User: The target is the antirepressor protein C-terminal domain-containing protein from Serratia.

Target sequence: MANKSEVPKDSADLPSLSEDCDRLRNLSDVGDSFGYGRTRFYQWCRGRGFLTLMNAPSAEMISAGYMVTTLSENGYSRVYVTEEGFNFVGDAFREDIQKRMVKL

Starting binder: SEDEERLMAFLNEVSSMDEARRRLQNEFGFSKDDANAIIGVLEQNMRDMREKPDMEMDELNALYARKMRRVLRGVLRRMAAAGRRPRAQ

Backbone model:
Amino acid sequence: MANKSEVPKDSADLPSLSEDCDRLRNLSDVGDSFGYGRTRFYQWCRGRGFLTLMNAPSAEMISAGYMVTTLSENGYSRVYVTEEGFNFVGDAFREDIQKRMVKL
Amino acid sequence: SEDEERLMAFLNEVSSMDEARRRLQNEFGFSKDDANAIIGVLEQNMRDMREKPDMEMDELNALYARKMRRVLRGVLRRMAAAGRRPRAQ
């Protein structure tokens, strides 16, 4: 059975997929889910070590299965967050927000 | 080149500009001016993130990967012209 409608053709192989990894989220959409705009969310991710200065997933995020990259048909790399990654980043985000509220 | 790829790998591992600036000079042996040229690409990327909201992040990331490689080739050519290579990490 062909899965062409669900996966971009410009990817030679997707990363190892699990049922949770089939729900890949664009990193900007993750920020939107937490109420952060793109610039603030990417800056927070870099400060947490989830992204490098080049806005690529850190080695830890890739090896843990929290983030993946793919190439678009246009040749641009794309950063996606797995289902496990969404939960991990969300837990970290909520923890940091609580700390900031306590500081008030 | 091998040096270019090693520097790209380093830049994809570091998350602090102060650390990156220090290590480019102290560990790789770049001059202050060449390290600042590399850091300038990172700074421009962050400015464009803020100032070009209509450009998708994947396109911006691809653009700045290309810009970084161009600057790295330039600094590597200058280092080679002085008879030097970046130190191994």

All structures and effects on binding discussed here are computed rather than measured.

The first edit is A65G. The binder's Ala65, in helix 4, only grazes the target's Met54. What happens without its methyl group?

Advisor: This mutant scores above the starting design and becomes the current lead. Gly65 makes no steady target contact, but the binder's Leu11 now packs on the target's Met54, and its Ser15 hydrogen-bonds to the target's Leu51 backbone. Other contacts come and go, so the benefit may lie in a resettling against this target loop.

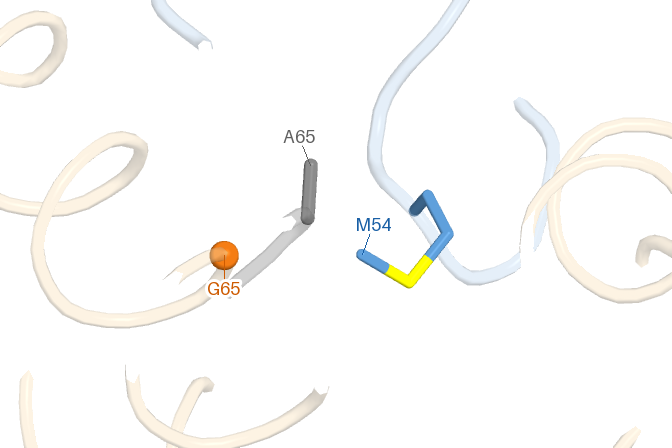
A65G beside the target's Met54, with the old side chain gray, the new one orange and target residues blue. Here and below, any dashes link polar atoms that lie close in one sampled model; some don't hold up in repeat predictions, and the text doesn't count them.

User: Next is M57F. The binder's Met57, in helix 4, rests against the target's Arg38 and Tyr42.

Advisor: The mutant comes out far behind the current lead in the prediction. Phe57 touches the target's Tyr42, Asn55 and Val79 but leaves its Arg38, and the binder's Asn61 loses a hydrogen bond to the target's Asn55. A rigid ring probably cannot follow this surface as flexible methionine does.

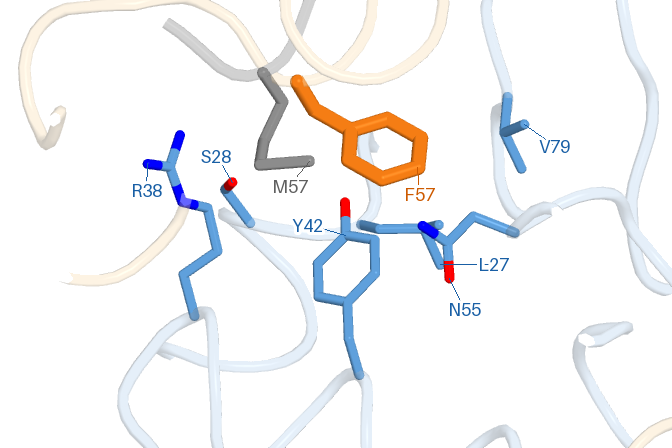
M57F with the target's Arg38, Tyr42, Asn55 and Val79.

User: What about L60F? The binder's Leu60, also in helix 4, just brushes the target's Arg38.

Advisor: It is expected to hurt. Phe60 finds no lasting partner on the target. Some contacts appear elsewhere, but the binder's Ser15 loses its bond to the target's Leu51 backbone. The added bulk may shift the binder without adding useful packing of its own.

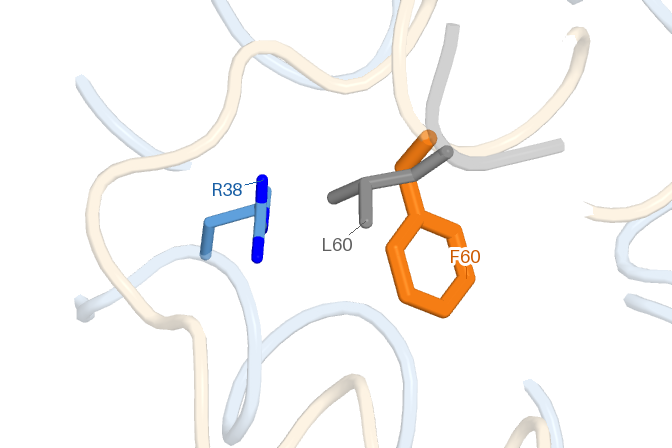
L60F near the target's Arg38.

User: A62P changes a binder alanine in helix 4 that packs against the target's Tyr76. How does it fare?

Advisor: It scores far below the current lead, and the prediction cannot place the binder with confidence. Proline lacks the backbone NH that a helix needs, so it likely distorts a stretch that holds several interface residues.

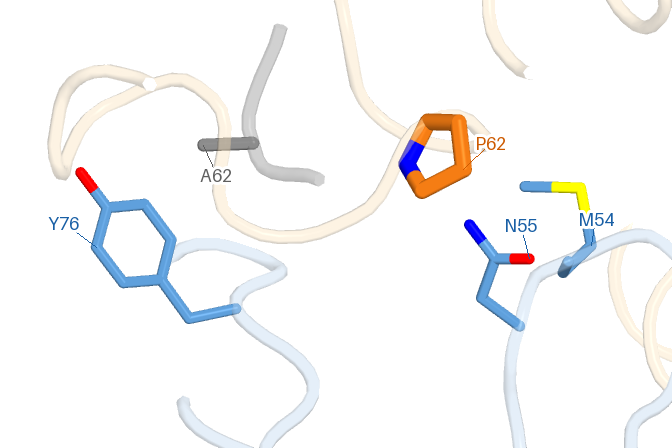
A62P laid onto the earlier design's pose, with the target's Met54, Asn55 and Tyr76.

User: Now M46D, in helix 3. The binder's Met46 lies against the target's Gln43 and Arg46.

Advisor: This one comes out ahead in the prediction and becomes the current lead, with Gly65 retained. Asp46 forms a salt bridge with the target's Arg46 and both packs on and hydrogen-bonds to its Gln43. A carboxylate plausibly suits this polar, positive patch better than a nonpolar chain, even though the binder's Val14 stops packing on the target's Leu53.

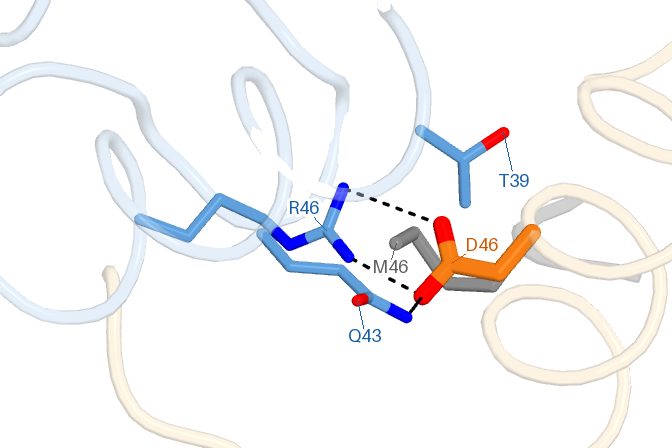
M46D with the target's Thr39, Gln43 and Arg46.

User: The binder's Asn45, next door, has only slight contact with the target's Asn55. What does N45T do?

Advisor: The mutant scores about level with the current lead, which stays in place. Thr45 is just as loosely engaged with the target's Asn55. The binder's Val14 regains its packing on the target's Leu53, with no evident benefit.

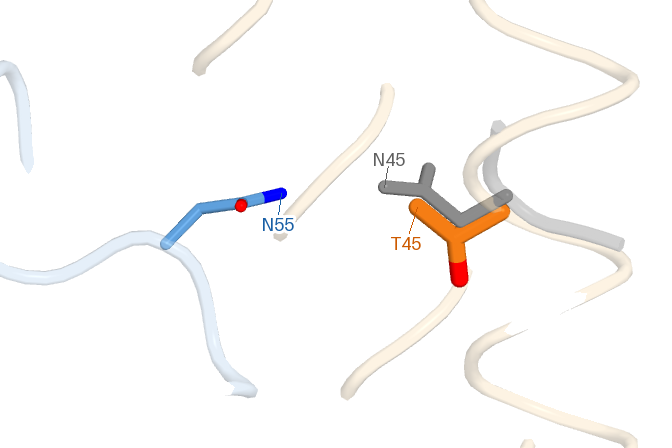
N45T beside the target's Asn55.

User: And D58Y? In helix 4, the binder's Asp58 packs on the target's Tyr76 and Arg78 and forms a salt bridge with that arginine.

Advisor: It is expected to make little difference, so Asp58 stays. Tyr58 packs on the same target residues and replaces the salt bridge with a hydrogen bond. The ring and hydroxyl may make up for the lost charge.

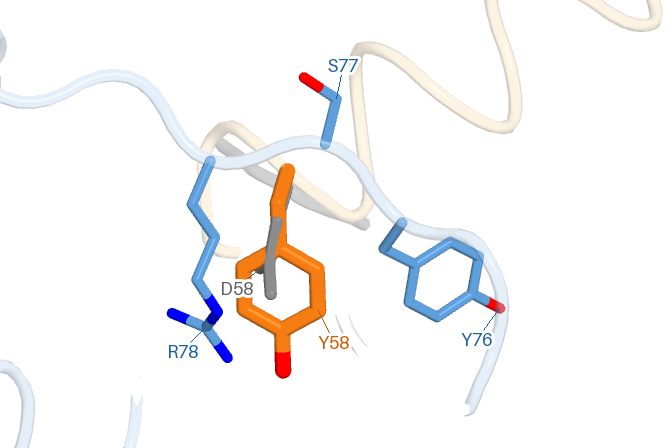
D58Y with the target's Tyr76, Ser77 and Arg78.

User: Over in helix 1, the binder's Leu11 packs on the target's Met54. How does L11R compare?

Advisor: It falls far behind in the prediction. The pose shifts, with Arg11 reaching the target's Ser58 and forming a salt bridge with its Glu60. The binder's Val14 and Ser15 lose their hydrogen bonds to the backbone of the target's Leu53 and Leu51. The new charge pair apparently cannot compensate for a disrupted fit along the loop.

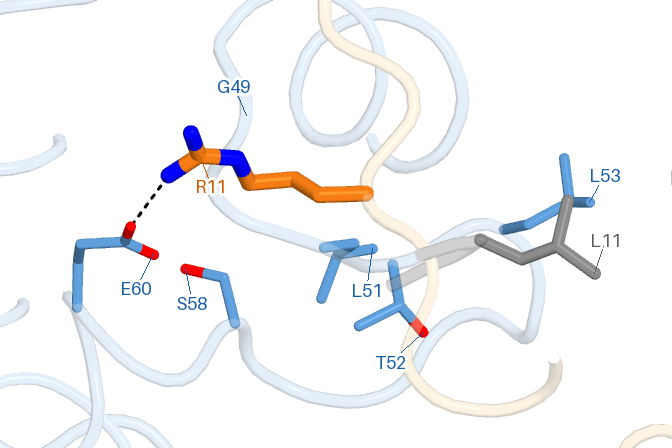
L11R, with the old binder laid onto the new pose, and the target's Leu51, Leu53, Ser58 and Glu60.

User: L11I puts an isomer in place of that same leucine against the target's Met54. What then?

Advisor: This is also expected to hurt greatly. Ile11 still packs on the target's Met54, and the binder's Val14 gains packing on the target's Leu53, so the contacts do not explain the drop. Perhaps the site needs leucine's particular shape, and branching near the backbone suits the helix poorly.

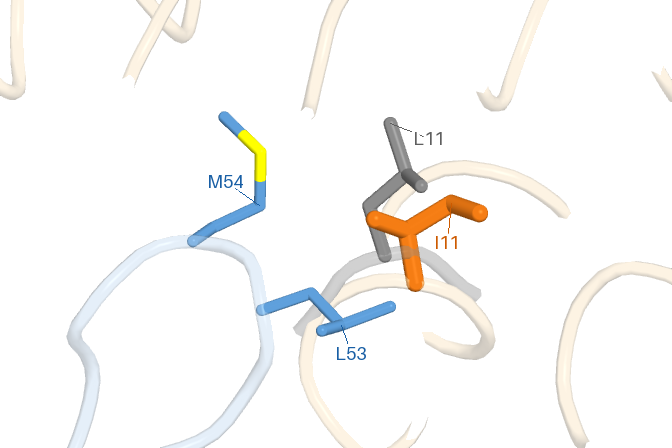
L11I with the target's Leu53 and Met54.

User: N12V/E13K changes the next residues in helix 1. The binder's Asn12 packs on the target's Met54, while its Glu13 skims the target's Thr52.

Advisor: Together they score far below the current lead. Val12 leaves the target's Met54 and makes a backbone hydrogen bond to its Thr52, which Lys13 still only skims. Lost packing or the reversed charge could be responsible, but the edits cannot be separated here.

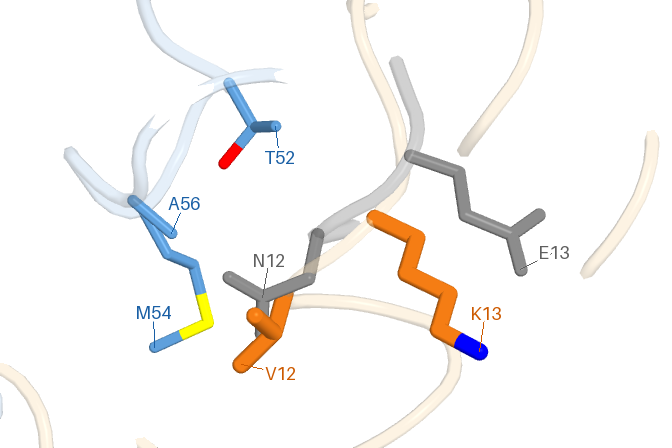
N12V/E13K with the target's Thr52, Met54 and Ala56.

User: What of L11F/M49L? The binder's Leu11 sits on the target's Met54. Its Met49, in helix 3, packs on the target's Thr39 and Tyr42 and makes a backbone hydrogen bond to the target's Arg38.

Advisor: The pair comes out behind in the prediction. Phe11 keeps the packing and makes a backbone bond with the target's Leu53. Leu49 engages the target's Arg38 and Thr39 but leaves its Tyr42. The binder also loses Asp46's hydrogen bond to the target's Gln43 and Met68's packing on the target's Met54. These losses may outweigh the gains, though neither edit can be singled out.

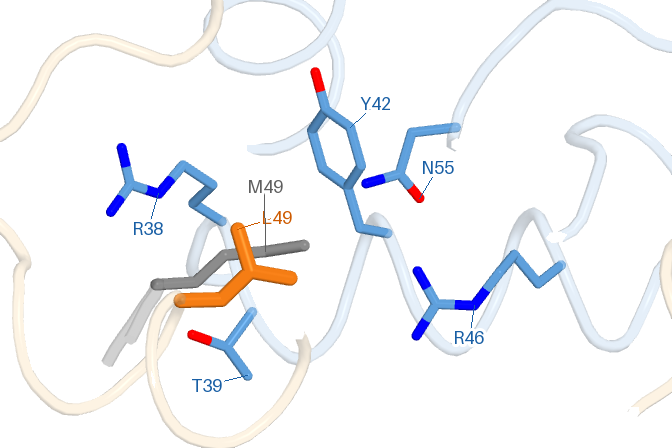
M49L with the target's Arg38, Thr39 and Tyr42.

User: L42Y comes next. The binder's Leu42, in helix 3, lightly touches the target's Arg46 and Leu53.

Advisor: It scores roughly the same as the current lead and is not carried forward. Tyr42 of the binder packs on both target residues and hydrogen-bonds to the arginine. There seems to be room for a ring, but the extra contacts bring no predicted advantage.

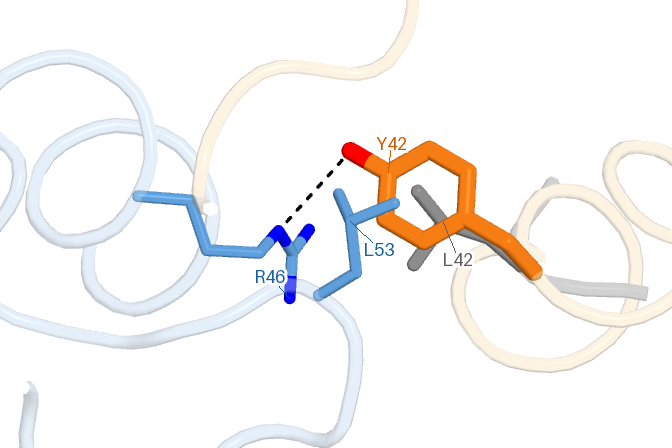
L42Y with the target's Arg46 and Leu53.

User: How about K52V/A62Y? The binder's Lys52, in a loop, makes a backbone hydrogen bond to the target's Arg38, and its Ala62 packs on the target's Tyr76.

Advisor: The combination is expected to hurt. Both new residues keep those contacts. The binder's Asp54 gains a hydrogen bond to the target's Ser28 and a salt bridge with its Arg38, while the binder's Met55 loses its backbone bond to that arginine. The rearranged loop may be less favorable, but either edit could be the cause.

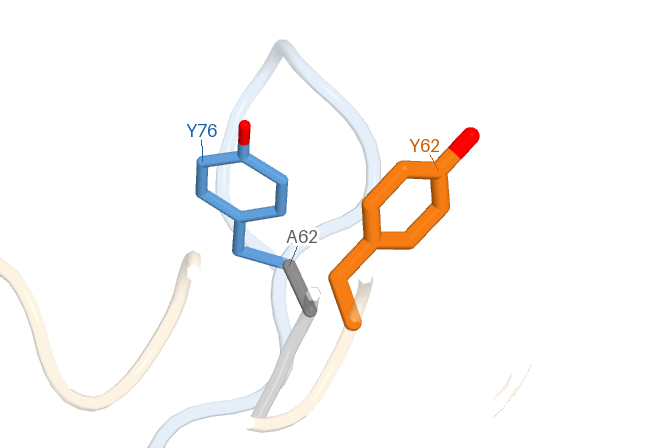
A62Y against the target's Tyr76.

User: N45V returns to the binder's Asn45 and its faint contact with the target's Asn55. What is the outcome?

Advisor: The mutant scores below the current lead. Val45 remains on the fringe of the target's Asn55, and the contacts look like those with threonine, so they offer no explanation. Since similarly shaped threonine is tolerated, this position may prefer a polar group.

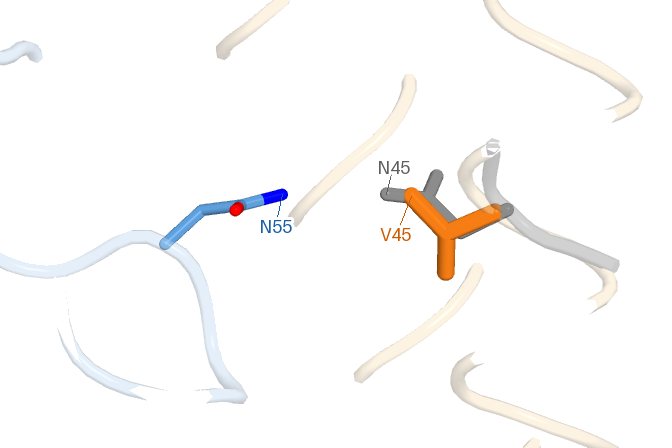
N45V beside the target's Asn55.

User: Now M17T/R50E. The binder's Met17, in helix 2, grazes the target's Leu53. Its Arg50, in helix 3, makes a backbone hydrogen bond to the target's Thr39.

Advisor: This mutant comes out ahead in the prediction, and both edits join the current lead. Thr17 stays marginal. Glu50 keeps the backbone bond and adds side-chain hydrogen bonding and packing with the target's Thr39, while the binder's Leu42 settles onto the target's Arg46. An acid may suit a target helix bearing Arg38 and Arg46, though the gain belongs to the pair.

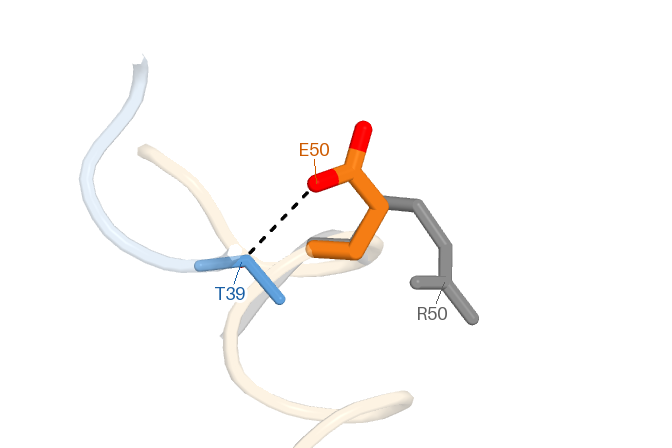
R50E with the target's Thr39.

User: What does N12V/Y64T do? The binder's Asn12 and Tyr64 both pack on the target's Met54, and Tyr64, in helix 4, also hydrogen-bonds to the target's Leu53 backbone.

Advisor: It scores far below the current lead. Val12 keeps the packing and adds a backbone bond to the target's Thr52, but Thr64 has no steady target contact. The binder's Met8 leaves the target's Met54, and its Leu11 and Ser15 lose their bonds to the target loop's backbone. Threonine is probably too short to stand in for tyrosine, yet N12V appears in another poor mutant and may share the responsibility.

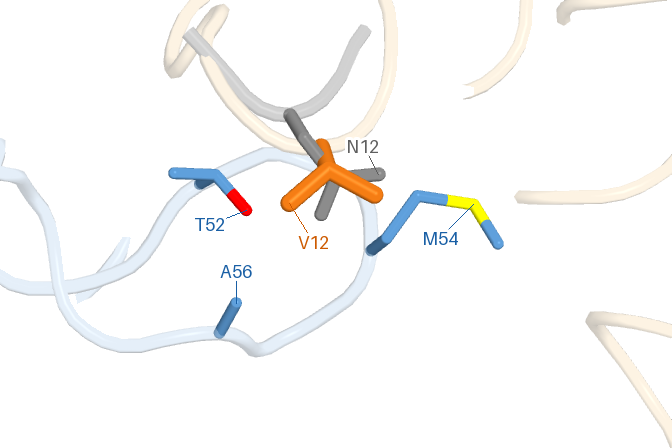
N12V with the target's Thr52, Met54 and Ala56.

User: Which design is best overall?

Advisor: The one carrying M17T/M46D/R50E/A65G. It scores far above the starting design, and its interface is predicted with confidence.

Final binder: SEDEERLMAFLNEVSSTDEARRRLQNEFGFSKDDANAIIGVLEQNDRDMEEKPDMEMDELNALYGRKMRRVLRGVLRRMAAAGRRPRAQ

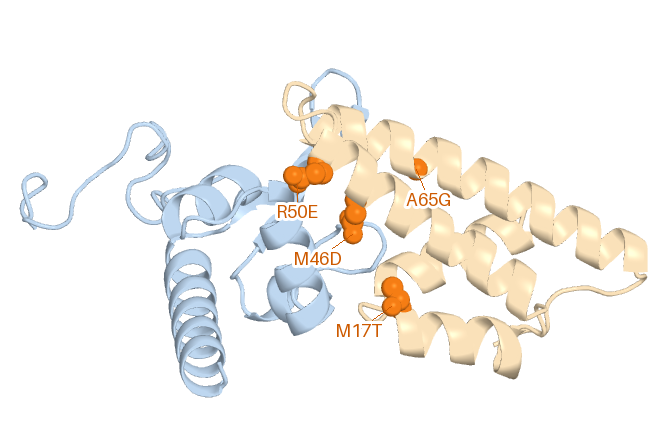
The final complex, with the target pale blue, the binder pale orange and the side chains that differ from the start as orange spheres.

User: What does this target want from a binder?

Advisor: The predictions favor a close fit around the target loop from Leu51 to Met54. The binder's Met8, Leu11, Asn12, Tyr64 and Met68 pack on the target's Met54, while its Leu11, Val14, Ser15 and Tyr64 hydrogen-bond to the loop's backbone. Leucine is preferred at binder position 11, and glycine over alanine at 65.

Against the target helix from Arg38 to Arg46, they favor acids alongside flexible nonpolar chains. The binder's Asp46 meets the target's Gln43 and Arg46, and its Glu50, tested only with Thr17, meets the target's Thr39. Binder methionines 49 and 57 pack on the target's Tyr42, and the backbone at 49, 52 and 55 holds the target's Arg38. Facing the target's Tyr76 and Arg78, binder position 58 accepts aspartate or tyrosine, with alanine alongside at 62.

The predictions disfavor proline at binder position 62, phenylalanine at 57 or 60, arginine or isoleucine at 11, and valine at 45. They also count against the paired edits that replace the binder's Asn12, including the one that removes Tyr64.